Edits to a nanobody against a helix-hairpin-helix protein

The target sequence's only tyrosine lay in a loop between a glycine and a leucine, within a site that also offered helical hydrophobic residues, two aspartates and an arginine. The target was a helix-hairpin-helix domain-containing protein from Actinomycetes, possibly a single domain of it, and the binder was a 126-residue nanobody. All structures and binding effects described here were computed, not measured.

Target sequence: MQVRALVSHHLDRGDRFDGVKIGRPATGALIDAGYLSISDLPSDLHDLASLHGVGPAALERLADARG

Starting nanobody: DVQLVESGGGLVQAGGSLRVSCAASGRTSSIVVVGWFRQAPGKEREFVAAIIAVNGRTYYADSVKGRFTISRDSAKNTVYLQMNSLKPEDTAVYYCAAKERFSLELLVRPDGYKYWGQGTQVTVSS

A model of the two together, with the target as the first chain:
């Protein structure tokens, strides 16, 4: 069984993270750190600011998408 | 840099249970995935289970699904593998491994993991 079949919403390293357009650098950084969907993100999104490639615009878009 | 130490191995009867532990020390904030692998004599090291540190998502080899549970105690930097309904074919040295980046393609591959423990022997008697 292929590992890819174990995750139905497996992430593409493109410019969208779980459908949210945050750019390729931010998307890759989140995936590298193990975040696979919006629901995986920490309650305080400022915790993501230490990840290289995750800038203020990405954080704002993620916050908007989460409500 | 990162050190992993397994414990909890031993001898157990078929049908029994055992929990093995993996204690991480050093630069543990860099760990993204912790995995368990096992190696029986004369066989290649094979994937057993993995857990993602930030969200607790888990992955299992088909041969252990429903019998083994991987879990993480974030306060103690420790990952556990609870092994139930053990069979003689589960006999192996169990290794804890860690990687610094998530990659689905390399999740089940030993060469995808940077840090390794020394292993703990689990022996299941019939």
């Amino acid at each position: 069984m292929q590992v890819r079949a174990l995750v139905s919403h497996h992430l593409d390293r493109g410019d969208r993270f779980d459908g949210v357009k945050i750019g390729r650098p931010a998307t890759g950084a989140l995936i590298d750190a193990g975040y696979l969907s919006i629901s995986d993100l920490p309650s305080d999104l400022h915790d993501l600011a230490s990840l290289h490639g995750v800038g203020p615009a990405a954080l704002e878009r993620l916050a908007d998408a989460r409500g | 840099d990162v050190q992993l130490v397994e414990s909890g191995g031993g001898l157990v009867q078929a049908g029994g249970s055992l929990r093995v532990s993996c204690a991480a020390s050093g630069r543990t904030s860099s760990i993204v995935v912790v995995g368990w692998f096992r190696q029986a004599p004369g066989k290649e090291r094979e994937f057993v289970a993995a857990i993602i540190a930030v969200n607790g998502r888990t992955y299992y080899a088909d041969s252990v699904k429903g019998r083994f549970t991987i879990s993480r105690d974030s306060a103690k930097n420790t990952v556990y593998l609870q092994m139930n309904s053990l069979k003689p074919e589960d006999t192996a040295v169990y290794y804890c491994a860690a990687k610094e980046r998530f990659s689905l393609e390399l999740l089940v591959r030993p060469d995808g993991y940077k840090y390794w423990g020394q292993g703990t022997q689990v022996t299941v008697s019939s």

Numbering is sequential along each chain and follows no antibody scheme. Initially, the binder's CDR2 loop met target residues Gly34 to Ser37 and Asp40, CDR3 reached Val3, Arg13, Ile31, Asp32 and Leu36, and CDR1 touched Ala33. Each candidate was made from and compared with the baseline, the best design up to that point.

(1) Variant L104E, in CDR3, had higher predicted affinity than the baseline. The leucine had only grazed target Val3 and Val7, whereas the glutamate packed against both and against Leu11. Elsewhere, binder Phe47 and Val108 gained contact with target Leu6, and binder Ile52 with target Leu36, suggesting a closer overall fit. The edit was kept.

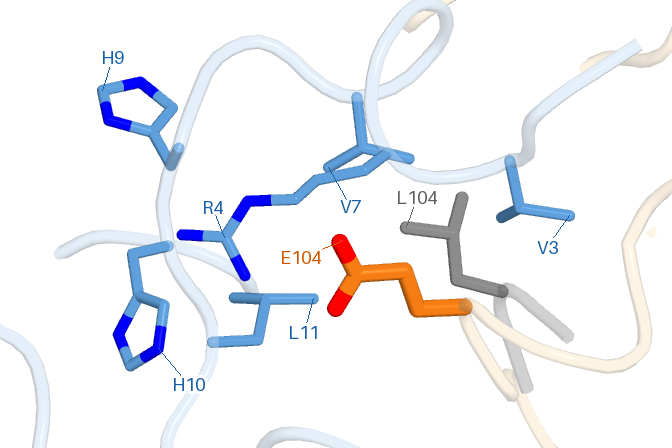
L104E near target Val3, Val7 and Leu11, with the old side chain gray, the new one orange and target residues blue. In every panel, a dashed line is a polar contact in that particular model; the discussion ignores those that don't recur across predictions.

(2) The R57H edit, in CDR2, was roughly neutral for computed affinity. The arginine had touched target Leu36, hydrogen-bonded to Ser37 and formed a salt bridge with Asp40. Histidine made only a hydrogen bond to Asp40, which apparently sufficed. The baseline was unchanged.

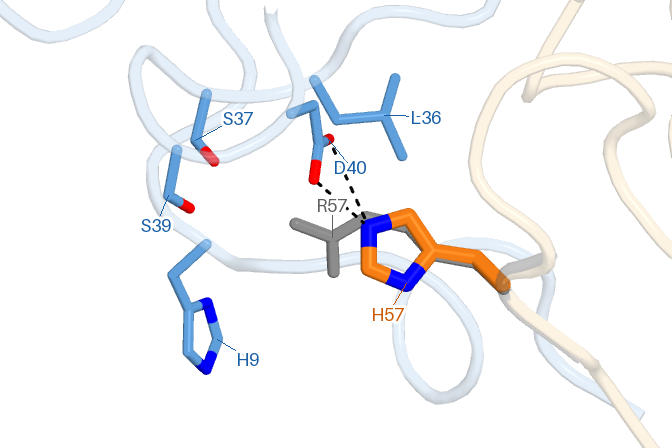
R57H beside target Leu36, Ser37 and Asp40.

(3) Swapping in R57H and the CDR3 edit F102L left a much weaker predicted binder, which could not be placed reliably and was discarded. Binder Phe102 had lain against target Leu11, Ile31 and Leu36 while its backbone hydrogen-bonded to Arg13 and Asp32. Since R57H alone was tolerated, the likely cause was leucine filling this hydrophobic patch less well than the ring.

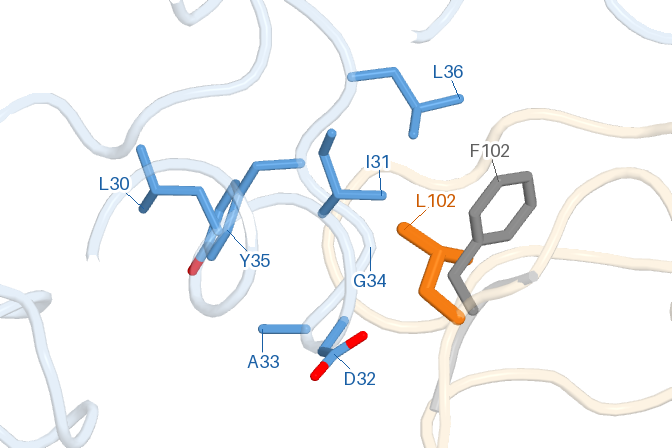
F102L overlaid on the earlier pose, near target Ile31 and Leu36.

(4) Checked in silico, N55T in CDR2 with L107F in CDR3 looked like an upgrade. Binder Thr55 gave up asparagine's hydrogen bonds to target Gly34 and Asp40 but rested against Tyr35 and Asp40. Binder Phe107 packed against target Val7, which leucine had scarcely reached, and binder Glu104 gained a salt bridge to target Arg13. Both edits were kept, their separate contributions unresolved.

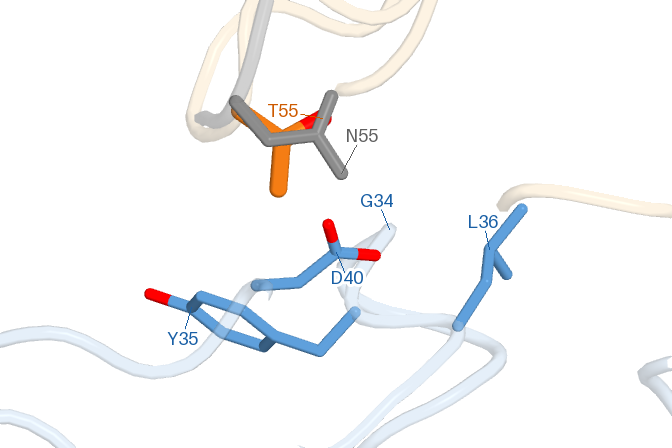
N55T beside target Gly34, Tyr35 and Asp40.

(5) The CDR2 edit V54A approximately matched the baseline in predicted binding. Alanine lost valine's contact with target Gly34 but still touched Tyr35, suggesting that the extra methyl groups added little. It was not adopted.

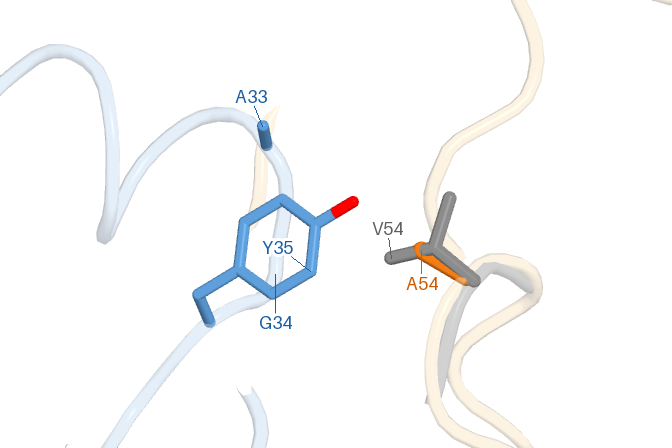
V54A beside target Ala33, Gly34 and Tyr35.

(6) Variant V54M with F102Y had far lower predicted affinity and was dropped. Binder Met54 lost contact with target Gly34, while binder Tyr102 kept its backbone hydrogen bonds but lost target Leu11. The salt bridge to target Arg13 also disappeared. A hydroxyl may have suited the hydrophobic patch poorly, although the longer methionine could also have been responsible.

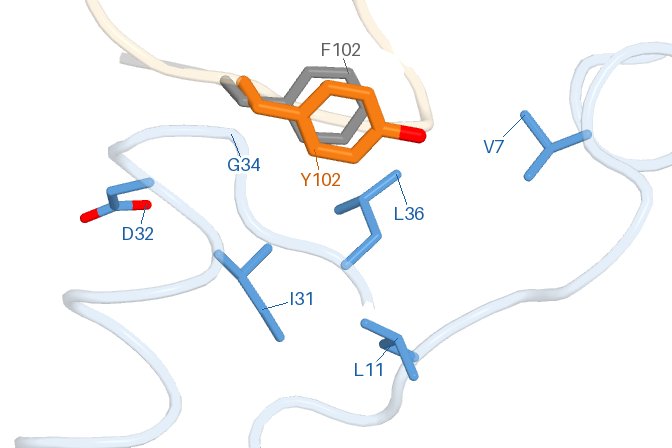
F102Y among target Leu11, Ile31 and Leu36.

(7) The T55W edit sharply reduced modelled affinity and was rejected. Threonine had fitted against target Tyr35 and Asp40, where an indole may have been too bulky. No dependable pose emerged to confirm this.

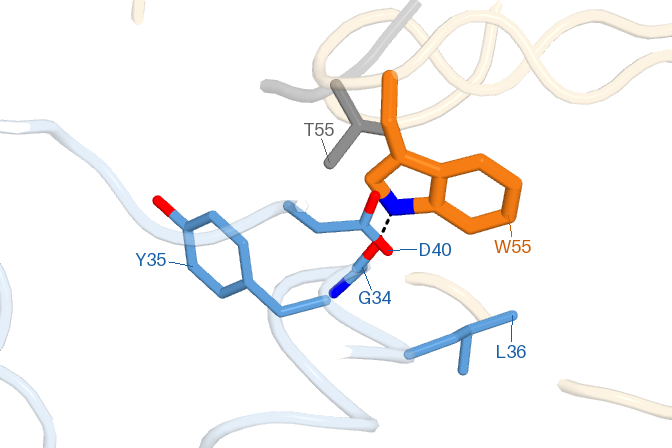
T55W near target Tyr35 and Asp40.

(8) Swapping in the reversions T55N and E104L gave a much weaker predicted binder, which was set aside. Binder Asn55 recovered its hydrogen bonds, but Leu104 lay against target Arg4 and Val7, without glutamate's Leu11 contact or Arg13 salt bridge. Binder Phe107 also lost target Val7. The restored bonds apparently could not offset these CDR3 losses.

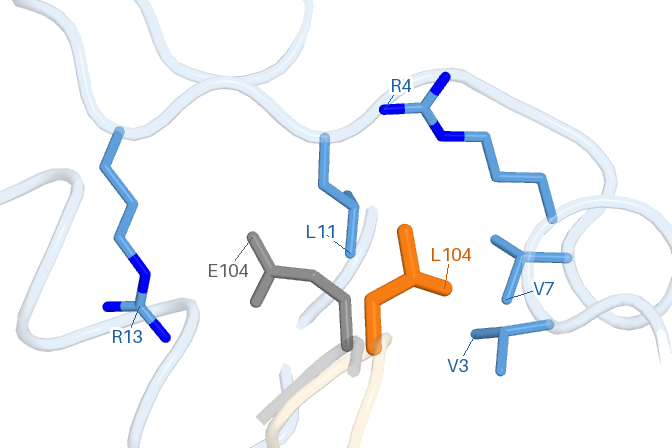
E104L near target Arg4, Val7, Leu11 and Arg13.

(9) Assessed computationally, V32Q in CDR1 with R57S looked like a large downgrade and was not kept. Binder Val32 had made a small nonpolar contact with target Ala33, and binder Arg57 had engaged target Leu36, Ser37 and Asp40. The new complex was too uncertain to show what replaced them.

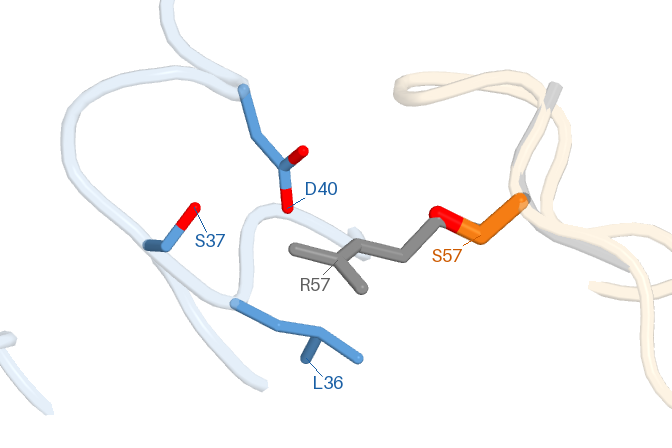
R57S superimposed on the earlier pose, with target Leu36, Ser37 and Asp40.

(10) The pair E104L and F107L underperformed the baseline in predicted binding and was dropped. Binder Leu104 touched target Val3 and Val7 but could not pair with Arg13, and binder Leu107 found no lasting contact. Binder Ile52 also lost target Leu36. As in candidate 8, the result was consistent with a preference for an acid at binder position 104.

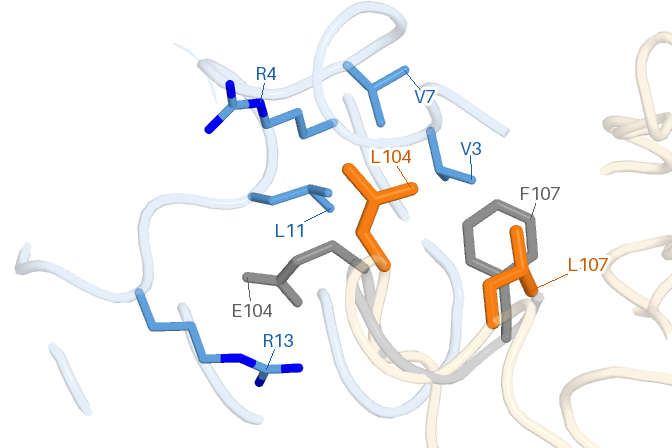
E104L and F107L near target Val3, Val7, Leu11 and Arg13.

(11) Variant R57M with F102R had greatly decreased computed affinity and was discarded, its placement unresolved. Methionine could not replace the salt bridge to target Asp40, and arginine would have brought charge to target Leu11, Ile31 and Leu36. Either might have explained the loss.

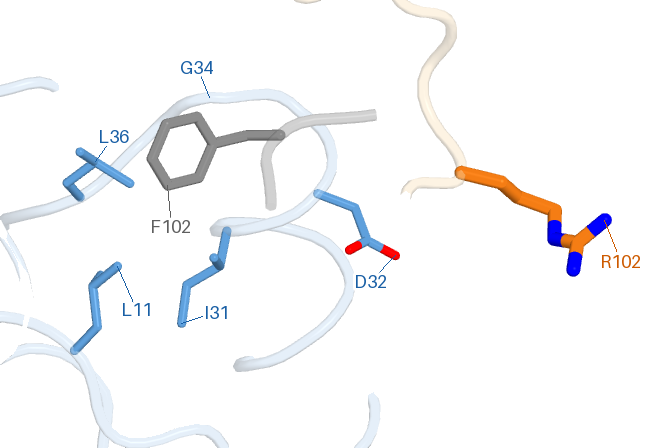
F102R overlaid on the earlier pose, among target Leu11, Ile31 and Leu36.

(12) The V32Y and R101H edits together strongly reduced predicted affinity and were rejected. Binder Val32 and CDR3 Arg101 had rested on the adjacent target residues Ala33 and Asp32, respectively. Rings may have fitted poorly there, but no trustworthy pose was available to test that idea.

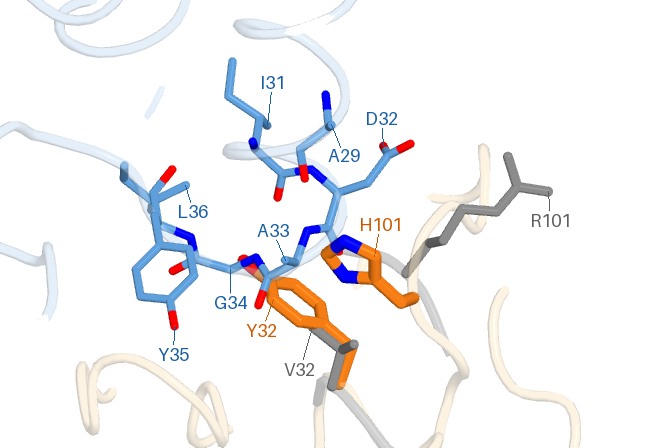
V32Y and R101H laid onto the earlier pose, beside target Asp32 and Ala33.

(13) Swapping in R57S alone left a far weaker predicted binder, with no settled pose, and the baseline stood. Serine was probably too short to reach target Asp40, which both arginine and histidine had engaged. This edit could by itself have accounted for candidate 9.

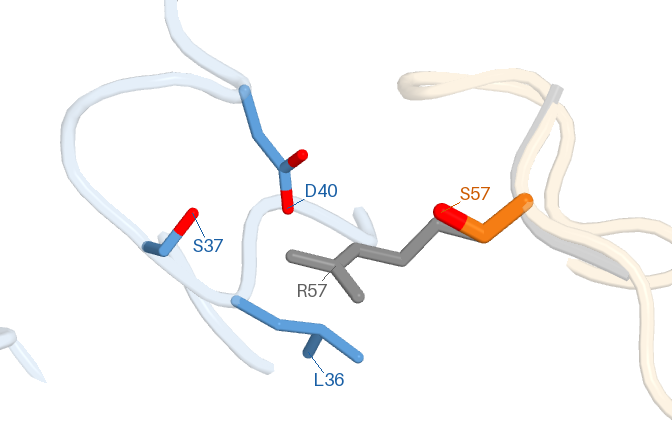
R57S laid onto the earlier pose, near target Leu36, Ser37 and Asp40.

(14) Checked in silico, V54D with F107I looked like a severe downgrade and was dropped. Aspartate would have placed charge where valine met target Gly34 and Tyr35, and isoleucine removed the ring that covered target Val7. The modelled complex was too uncertain to distinguish these explanations.

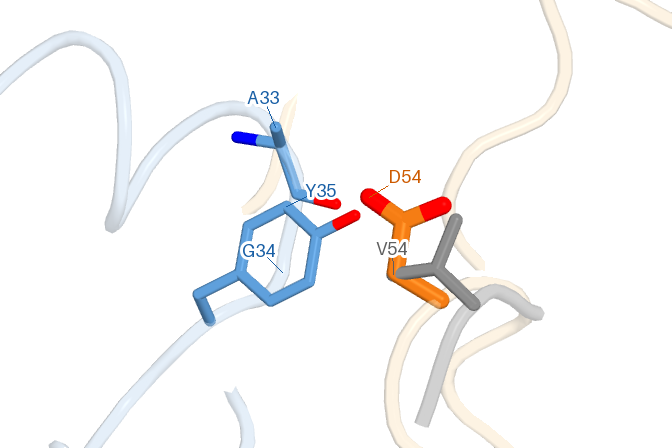
V54D overlaid on the earlier pose, beside target Gly34 and Tyr35.

(15) The pair T55K and F102S fell far below the baseline in predicted binding and was not retained. No reliable pose resulted. Serine presumably left target Leu11, Ile31 and Leu36 poorly covered, although a long lysine beside target Tyr35 may also have been costly.

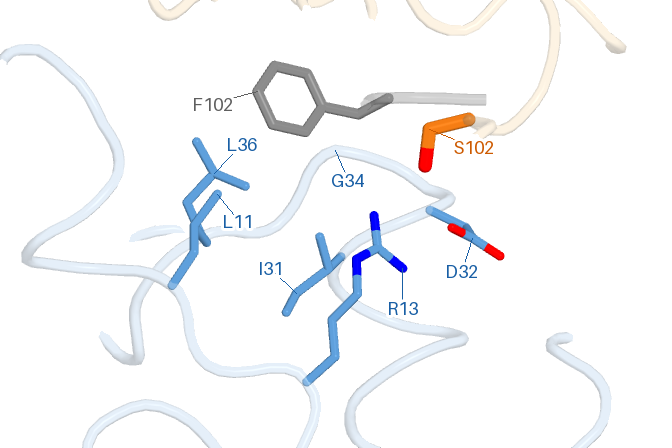
F102S superimposed on the earlier pose, with target Leu11, Ile31 and Leu36.

(16) Variant R57H with Y59W, both in CDR2, had increased predicted affinity. Binder Tyr59 had touched target Val7, whereas tryptophan spanned target Leu6 and Leu36 and hydrogen-bonded to the Leu6 backbone. Binder His57 kept arginine's packing against target Leu36 and Asp40, with a hydrogen bond replacing the salt bridge. Binder Thr55 gained a hydrogen bond to the target Gly34 backbone, and binder Val108 reached target Met1. The earlier neutrality of R57H pointed toward tryptophan as the cause, though that comparison used a different baseline. Both edits were kept.

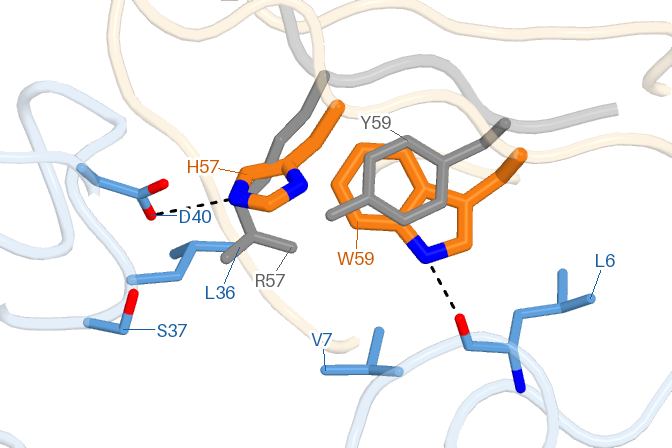
R57H and Y59W near target Leu6, Leu36 and Asp40.

(17) The V32W and F102L edits greatly reduced computed affinity and were discarded, having yielded no credible placement. As in candidate 3, leucine may have underfilled the patch around target Ile31, while tryptophan may have crowded target Ala33.

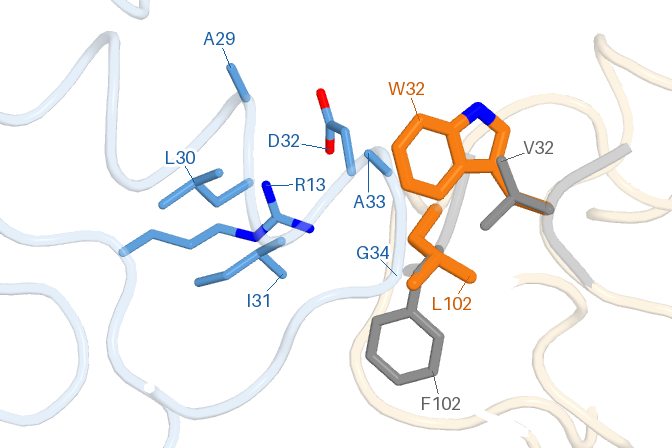
V32W and F102L overlaid on the earlier pose, near target Ile31, Asp32 and Ala33.

The best design overall was candidate 16, carrying N55T, R57H, Y59W, L104E and L107F. Its predicted binding was far better than that of the starting nanobody, and its interface was modelled with moderate confidence.

Final nanobody: DVQLVESGGGLVQAGGSLRVSCAASGRTSSIVVVGWFRQAPGKEREFVAAIIAVTGHTWYADSVKGRFTISRDSAKNTVYLQMNSLKPEDTAVYYCAAKERFSEELFVRPDGYKYWGQGTQVTVSS

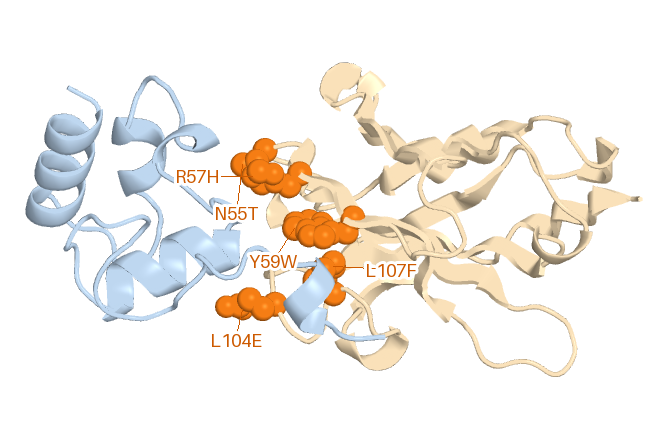
The final complex, with the target pale blue, the binder pale orange and side chains that differ from the start as orange spheres.

The predictions favored a binder that covered the target's hydrophobic residues while engaging its Arg13 and Asp40. In CDR3, this meant Phe102 against target Leu11, Ile31 and Leu36, an acid at position 104 near target Arg13, and an aromatic ring at 107 over target Leu6 and Val7. In CDR2, it meant valine or alanine at 54 and a compact threonine at 55 beside target Tyr35, histidine or arginine at 57 reaching target Asp40, and tryptophan at 59 bridging target Leu6 and Leu36. The clearest things to avoid were tryptophan at binder position 55 and serine at 57. Every candidate that replaced binder Phe102, Val32 or Arg101 also fared much worse, so the predictions favored retaining them, although none was edited alone.